Nanobody swaps against a bacterial diflavin flavoprotein

The target is putative diflavin flavoprotein A 3 from bacteria, possibly a single domain of it: MDTAVDEIADGIFRFSTWVPDITEHGFTFNQFLLTGDQPFLFHTGQKFLYPNVSRAVSRVIALESLRWISFGHVEADECGSTNQFLAAAPHAEVIHSPLACMLSLNDMCDRPPVAVGEEPHDIGGHRLTFLATPHIPHNWEAGLWFDDITATLFCGDLFTHTGQGPALTESDCVAPALAAEGVFHATGLTTTLTPTLDQLAALGPTTLAIMHGSSYAGDGAGQLRSLRDGYAELAERG

The starting nanobody, numbered sequentially rather than by an antibody scheme: QVQLQESGGGLVQAGGSLRLSCAASGSSISDYNVGWYRQAPGKQREFVAISGPDGTSYAGSVKGRFTISRDNAKNTVYLQMNSLEPEDTAVYYCNVGEGRKDYWGQGTQVTVSA

Computed backbone of the complex, before any changes:
């Protein structure tokens, strides 16, 4: 089981592990590293993936130089290796919403987490904004990061699709995501779904960093609006 | 490295049918999304249909008229196009991605006359 490393936008690296036994056609678990003065890791992977993911990250940066760890919501495949990364990188800190810190991270993290402030988080080479997305796709502490330097949205579980694929695609990601939703039923179809996806589309992303499946390069706003329309149709059916 | 070969295009009258084939070689497509896209002159390439591990999906403009299917033993994906309209005239491409990037076939021309 190997972890692939690909640069998907300037200074943004995807680490991808395809695990064949999770679903019928396998399932990818992706992490993203933003390089620069303060390296930032989005998603850690499950505890069992730590040896593979940490070795892959070490091919891009000195692991002890990692400065920030974040994720979309508190789930084992997003943050399960957090304490192993904190041990390996003594200056690293977890950063997330005040709600996530209060609910989970103050207890779970071996060092105190940092609650995200009101201003963009500048890490040198990338400028990151945290966007709270409660219940989108799920969990009330959920949130996403947007890098306005590369116009990259870190989608968490949005656009999840199964099987194998390329690191970076210019092809449609909405159809595979809606197909996977029909299998997993993972997204809360609440009244906030449409306005949340509209807010994300308004950021104008040109890269979608997708936690499960291929990442996307192209009209990310259009992909988000098409995803919004697909979910709106699902909500009407019931 | 996967290679894709489309076939089955041609000239057909409105209301008619065609079946496109996308034969893949070099890699198995069984765990991959394989899509059909089309490009009319002067327009951007647009999504038509996808067959993947989680099922199938269609663009709204073709739903109910087109059916995508696959035969993993032949490493081939098909697009059955029924009730064709002049607006379906385009070059049809199949697509699969593996490793770092997407791979596209050379395309097959579909022309629907009134």
């Amino acid at each position: 089981m190997d972890t692939a490393v690909d640069e998907i936008a300037d200074g943004i690296f995807r680490f991808s592990t395809w695990v064949p036994d999770i679903t019928e056609h396998g399932f990818t678990f992706n992490q993203f590293l933003l390089t620069g003065d303060q390296p930032f890791l989005f998603h850690t992977g499950q505890k069992f993936l730590y040896p593979n993911v940490s070795r892959a990250v070490s091919r891009v940066i000195a692991l002890e130089s990692l400065r920030w760890i974040s994720f979309g919501h508190v789930e084992a495949d997003e943050c399960g290796s957090t304490n192993q990364f904190l041990a390996a990188a003594p200056h690293a800190e977890v950063i997330h919403s005040p709600l996530a810190c209060m609910l989970s991270l103050n207890d779970m993290c071996d060092r105190p987490p940092v609650a995200v402030g009101e201003e963009p988080h500048d890490i040198g080479g990338h400028r990151l904004t945290f966007l709270a997305t409660p219940h989108i796709p799920h969990n009330w502490e959920a949130g996403l990061w947007f890098d306005d330097i590369t116009a990259t949205l870190f989608c968490g579980d949005l656009f999840t699709h199964t099987g194998q694929g390329p690191a970076l695609t210019e092809s449609d990601c909405v159809a595979p995501a809606l197909a996977a939703e029909g299998v997993f039923h993972a997204t809360g179809l609440t009244t906030t779904l449409t306005p949340t996806l509209d807010q994300l589309a308004a950021l104008g992303p040109t890269t979608l960093a997708i936690m499960h499946g291929s990442s996307y390069a192209g009209d990310g706003a259009g992909q988000l609006r098409s995803l919004r329309d697909g979910y709106a149709e699902l909500a009407e059916r019931g | 490295q996967v290679q894709l070969q489309e076939s089955g295009g041609g000239l057909v009258q409105a209301g008619g049918s065609l079946r496109l084939s996308c034969a893949a070689s070099g890699s198995s497509i069984s765990d991959y999304n394989v899509g059909w896209y089309r490009q009319a002159p002067g327009k951007q390439r647009e999504f038509v249909a996808i067959s993947g591990p989680d099922g199938t999906s269609y663009a709204g403009s073709v739903k109910g008229r087109f059916t995508i299917s696959r035969d993993n033993a032949k490493n081939t994906v098909y697009l059955q196009m029924n009730s064709l309209e002049p607006e379906d005239t385009a070059v049809y491409y199949c697509n699969v991605g593996e490793g770092r990037k997407d791979y596209w076939g050379q395309g097959t021309q579909v022309t629907v006359s009134a």

All structures and outcomes here are computed predictions of the interface, and none has been checked by experiment.

1. What does N33I do in the nanobody's CDR1? Prediction: The variant ranks far lower than the starting design, which remains the reference, meaning the best design so far. Asn33 rests against target Pro176, whereas isoleucine yields no reliable model of the complex. A branched, nonpolar side chain may fit poorly here, even beside a proline.

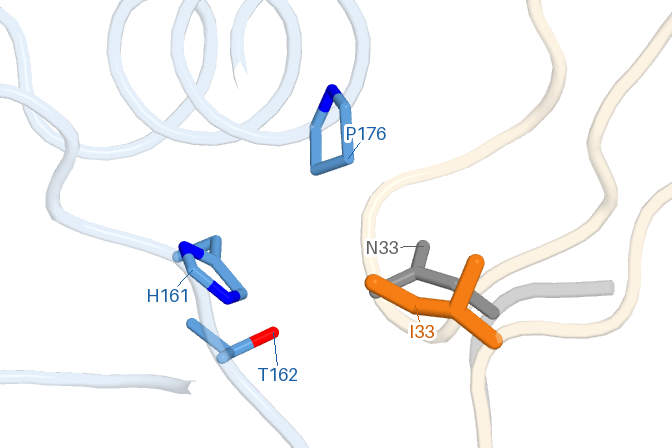
N33I near target His161, Thr162 and Pro176, with the old side chain gray, the new one orange and target residues blue. Only one of the repeated predictions is pictured each time, with dashes for its possible hydrogen bonds; a bond that most other predictions lack is treated as absent in the text.

2. How does Y32F/G55S, spanning CDR1 and CDR2, fare? Prediction: It comes out far behind. Tyr32 hydrogen-bonds to target Gln164 and lies against Gln164 and Gly165, while Gly55 only grazes target Ala179. The variant cannot be placed with confidence. Losing the tyrosine hydroxyl could be responsible, but so could adding the serine side chain.

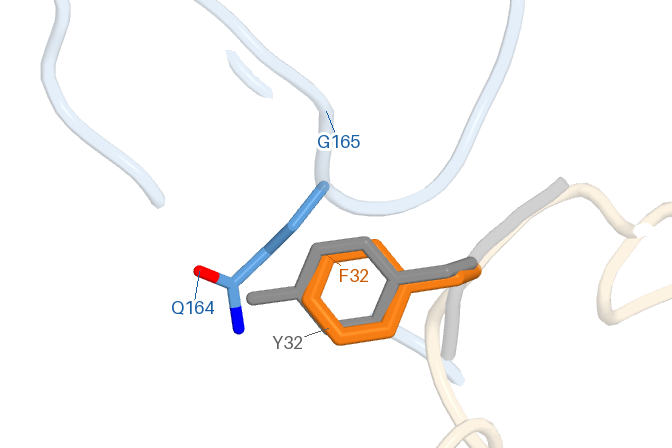
Y32F beside target Gln164 and Gly165.

3. What happens with N33L in CDR1? Prediction: The variant is expected to be a much weaker binder. The contact of Asn33 with target Pro176 gives way to an uncertain binding mode. Since leucine and isoleucine both do poorly, this position probably favors the polarity or compact shape of asparagine.

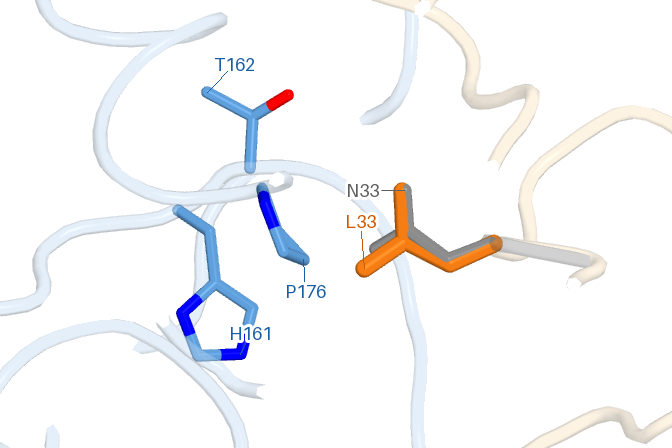
N33L laid onto the reference's pose, near target His161, Thr162 and Pro176.

4. How does CDR2 respond to P53G/D54Y? Prediction: The effect is strongly negative. Pro53 sits against target His25, Thr162 and Gly163. Asp54 hydrogen-bonds to the side chain and backbone of target Thr162 and touches Ala179 and Ala180. No dependable complex emerges after the swaps. Glycine may loosen the loop, or tyrosine may be too large to replace the aspartate.

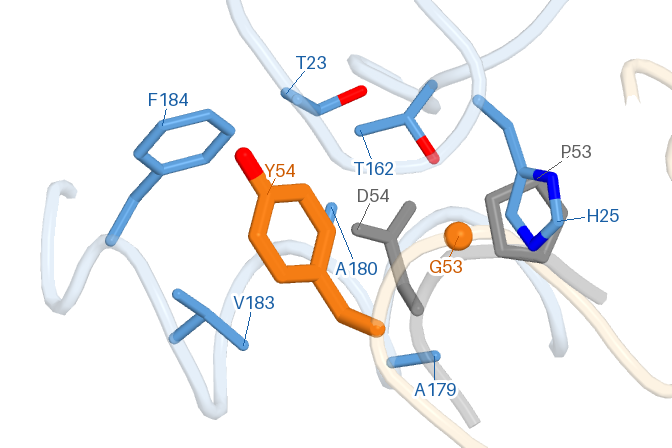
P53G/D54Y among target residues including His25, Thr162, Ala179 and Ala180.

5. What follows from G97L in CDR3? Prediction: The nanobody is predicted to bind much worse. Gly97 just brushes target Gly165 and Pro166, and the leucine variant has no trustworthy placement. There may be no room for a side chain, or the loop may need a backbone shape that glycine adopts easily.

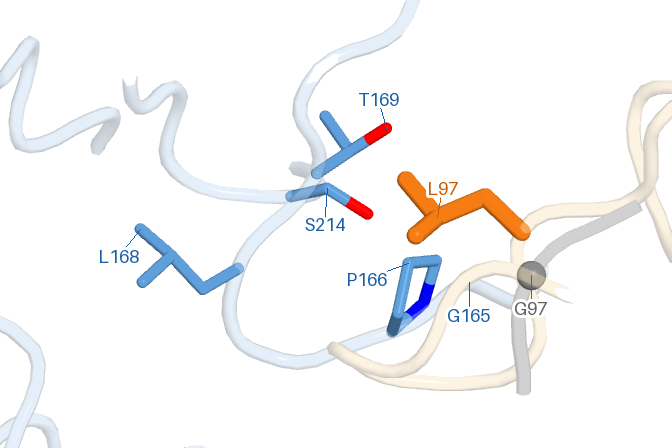
G97L laid onto the reference's pose, near target Gly165, Pro166, Leu168, Thr169 and Ser214.

6. Where does N95Y, at the base of CDR3, rank? Prediction: It ranks far lower than the reference. Asn95 hydrogen-bonds to target Ser171, and with tyrosine the complex becomes uncertain. Tyrosine can also form hydrogen bonds, but its ring probably carries the hydroxyl too far out for this partner.

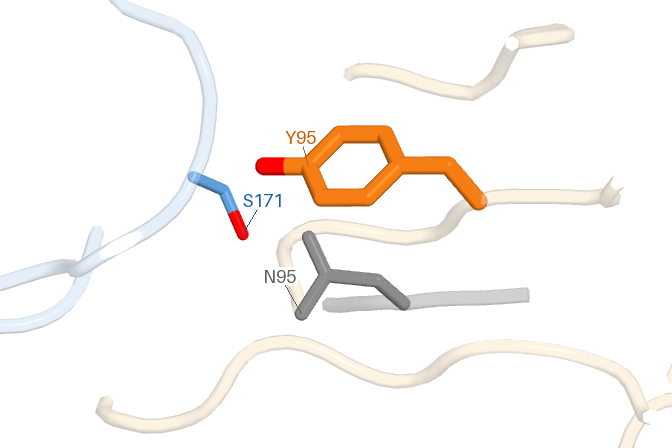
N95Y beside target Ser171.

7. What does S57G do in CDR2? Prediction: The variant comes out far ahead and becomes the reference. Ser57 presses against target Ala175, which glycine only skims. That lighter contact does not itself explain the gain. Removing the side chain may relieve crowding against the target helix or let the loop relax.

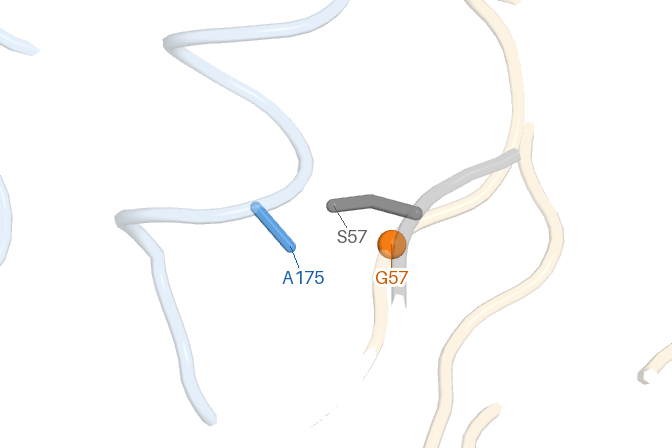
S57G beside target Ala175.

8. With Gly57 in place, how does R100N in CDR3 fare? Prediction: It is expected to be a much weaker binder. In the reference, Arg100 makes a backbone-to-backbone hydrogen bond with target Leu168. In the starting design it also reaches target Asp6 through a salt bridge and bonds to the Glu7 backbone. Asparagine gives no reliable complex, perhaps because it lacks the length and positive charge suited to this acidic patch.

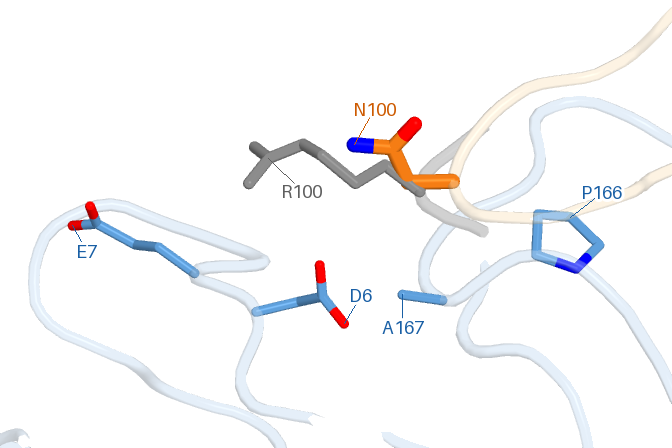
R100N near target Asp6, Glu7, Pro166 and Ala167.

9. What is the effect of D54T in CDR2? Prediction: It is strongly negative. Threonine still touches target Thr162 and picks up Val183, but loses the aspartate's hydrogen bonds to Thr162 and its packing against Ala179 and Ala180. New hydrogen bonds from binder Pro53 to target His25 and from binder Arg100 to target Glu7 do not compensate. The aspartate's polar hold on Thr162 appears valuable in this design.

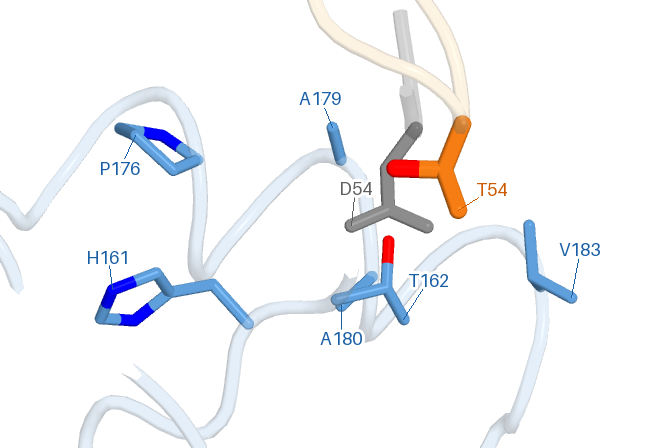
D54T among target residues including Thr162, Ala179, Ala180 and Val183.

10. How does D31L/K101V, in CDR1 and CDR3, compare? Prediction: It ranks higher, and both swaps enter the reference. Leu31 gives up the aspartate's hydrogen bond to target His25 but still lies against it, adds contact with Trp18 and keeps the backbone bond to Gln164. Val101, like the lysine, hardly meets target Pro166 and Leu168. Elsewhere, binder Arg100 gains bonds to the target backbone at Glu7 and Ala167, while binder Ser30 and Tyr32 lose hydrogen bonds. Leucine against aromatic rings is a plausible benefit, but neither swap is tested alone.

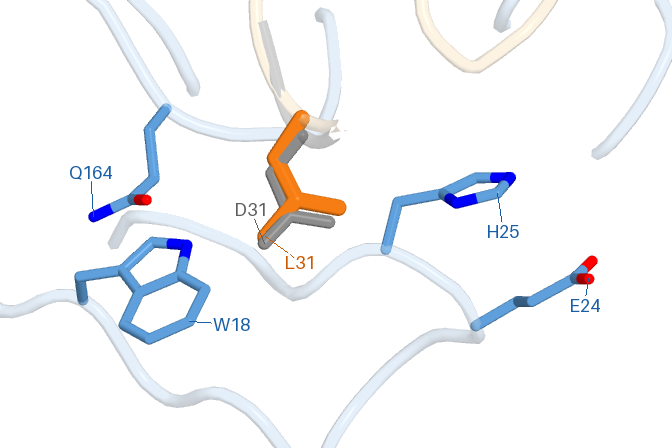
D31L near target Trp18, Glu24, His25 and Gln164.

11. What happens with G57N in CDR2? Prediction: The variant is predicted to bind much worse. Gly57 makes only glancing contact with target Ala175, and asparagine leaves the binding mode unresolved. Glycine outranks both serine and asparagine, suggesting that space or backbone geometry is restrictive here.

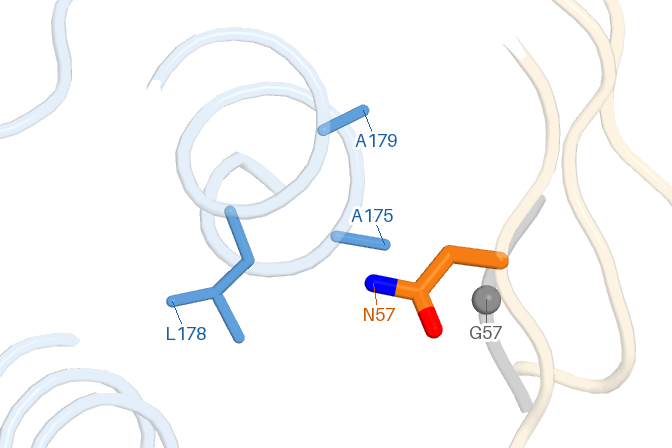
G57N near target Ala175, Leu178 and Ala179.

12. How does CDR3 respond to R100M/D102L? Prediction: The pair comes out far behind. Arg100 hydrogen-bonds to the target backbone at Glu7, Ala167 and Leu168, and Asp102 bonds to target Thr169 and the Glu170 backbone. The variant has no convincing placement. Nonpolar side chains probably cannot sustain this polar network, though the cost of each swap is unknown.

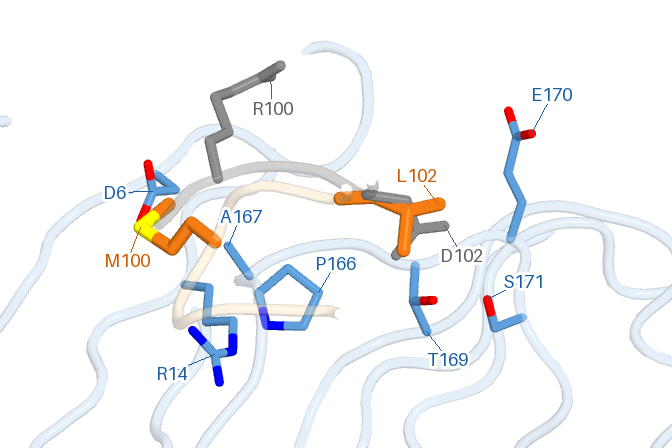
R100M/D102L laid onto the reference's pose, near target residues including Asp6, Ala167, Thr169 and Glu170.

13. Where does P53H/G99M, in CDR2 and CDR3, rank? Prediction: It ranks far lower. Pro53 leans on target His25 and bonds to it through its own backbone, while Gly99 pairs backbone to backbone with target Ala167. With the larger residues, no dependable complex is found. Either swap could distort a loop that must approach the target closely.

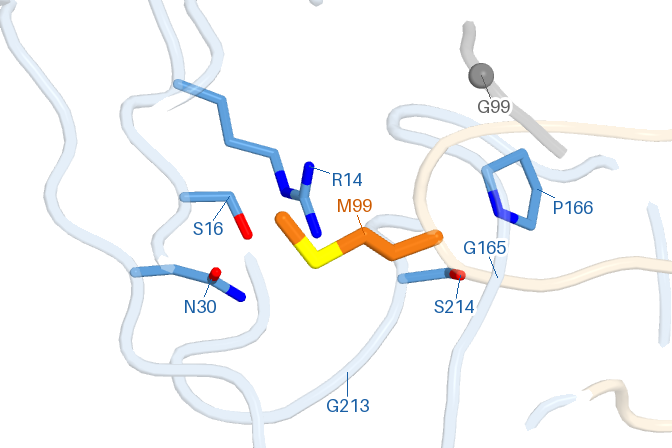
G99M laid onto the reference's pose, near target residues including Arg14, Gly165, Pro166 and Ser214.

14. What follows from G55W in CDR2? Prediction: The effect is positive, and Trp55 joins the reference. Where glycine scarcely reaches target Ala179, tryptophan covers Pro176 and Ala179 and hydrogen-bonds to Thr162. Binder Asn33 trades its Pro176 contact for a bond to the Thr162 backbone, binder Tyr32 regains its bond to target Gln164, and binder Asp54 loses its bond to the Thr162 side chain. The indole seems well suited to a nonpolar helix face with a polar partner nearby.

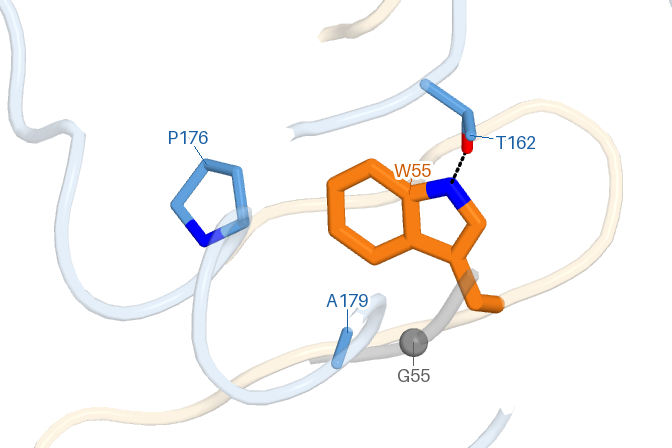
G55W near target Thr162, Pro176 and Ala179.

15. With Trp55 in place, what does N33G do in CDR1? Prediction: The variant is expected to be a much weaker binder. Asn33 bonds to the target backbone at Thr162 and Gln164 and rests on Gly163, whereas glycine merely brushes Gln164. Binder Trp55 also loses its bond to Thr162. Together with the isoleucine and leucine results, this suggests a need for a compact polar side chain.

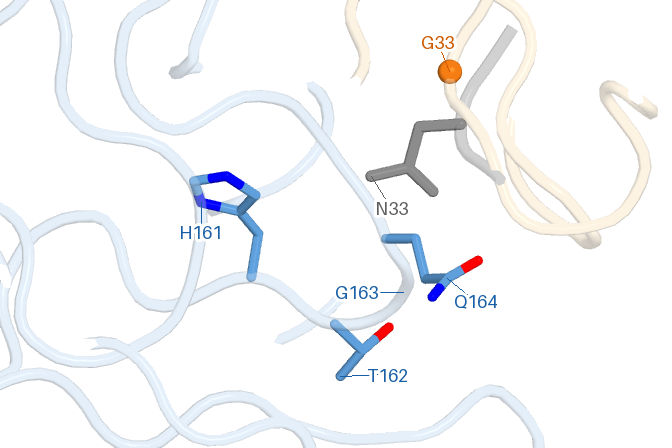
N33G beside target His161, Thr162, Gly163 and Gln164.

16. How does Y32K/V101K, in CDR1 and CDR3, fare? Prediction: It comes out ahead and becomes the reference, restoring the original Lys101. Tyr32 lies against target Gln164 and hydrogen-bonds to it, while Lys32 makes only faint contact. Binder position 101 stays at the fringe of target Pro166 and Leu168. The contacts do not explain the gain. Added positive charge might suit this acidic target, but neither swap can be credited alone.

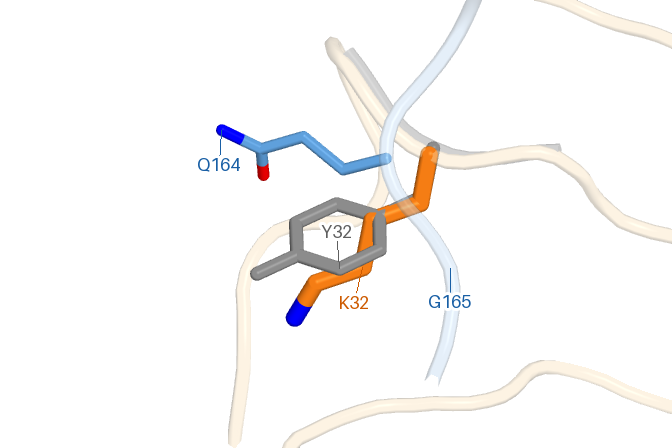
Y32K beside target Gln164 and Gly165.

17. What is the effect of E98G in CDR3? Prediction: The nanobody is predicted to bind much worse. Glutamate and glycine both only graze target Pro166, so direct contacts offer no explanation. Another glycine between binder Gly97 and Gly99 may make the loop too flexible.

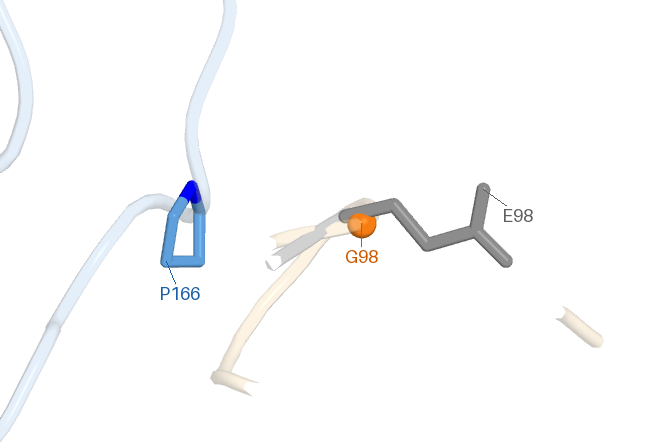
E98G beside target Pro166.

The best design overall is variant 16, which carries D31L/Y32K/G55W/S57G. It ranks far higher than the start, and its interface is predicted with confidence.

Its sequence is: QVQLQESGGGLVQAGGSLRLSCAASGSSISLKNVGWYRQAPGKQREFVAISGPDWTGYAGSVKGRFTISRDNAKNTVYLQMNSLEPEDTAVYYCNVGEGRKDYWGQGTQVTVSA

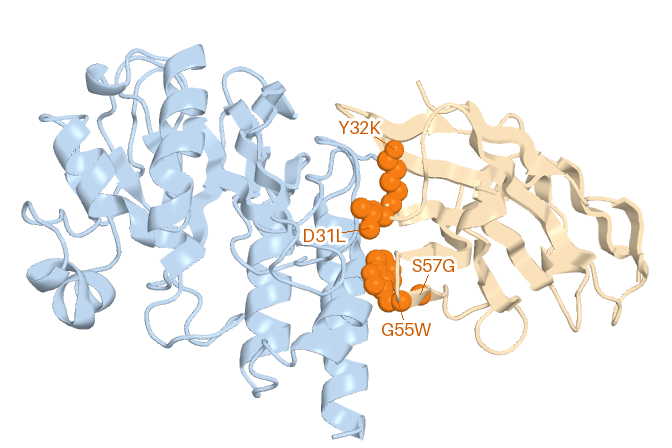
The whole final complex, with the target pale blue, the binder pale orange and the side chains that differ from the start as orange spheres.

What does this target want from a binder? The predictions favor hydrogen bonds along the target loop from Thr162 to Asp172, many of them to its backbone. On the binder, that means compact polar Asn33 and Asn95, small Gly99, long, positively charged Arg100, and Asp102 facing target Thr169 and Glu170. Binder Tyr37, Phe47 and Ile50 add packing from target Ser171 to Pro176, though no variant tests them.

Against the target helix, the predictions favor tryptophan at binder position 55 and glycine at 57. Near target His25, the best design has Leu31, Pro53 and Asp54. Leu31 and its neighbor Lys32 are supported only by paired swaps. Asp54 outranks threonine before Trp55 arrives, but ends up close to the like-charged target Glu24, so that preference may depend on its surroundings.

The predictions argue against aliphatic residues or glycine at binder position 33, serine or asparagine at 57, bulky residues at 95 or 97, glycine at 98, and trading the charged side chains of Arg100 and Asp102 together for nonpolar ones.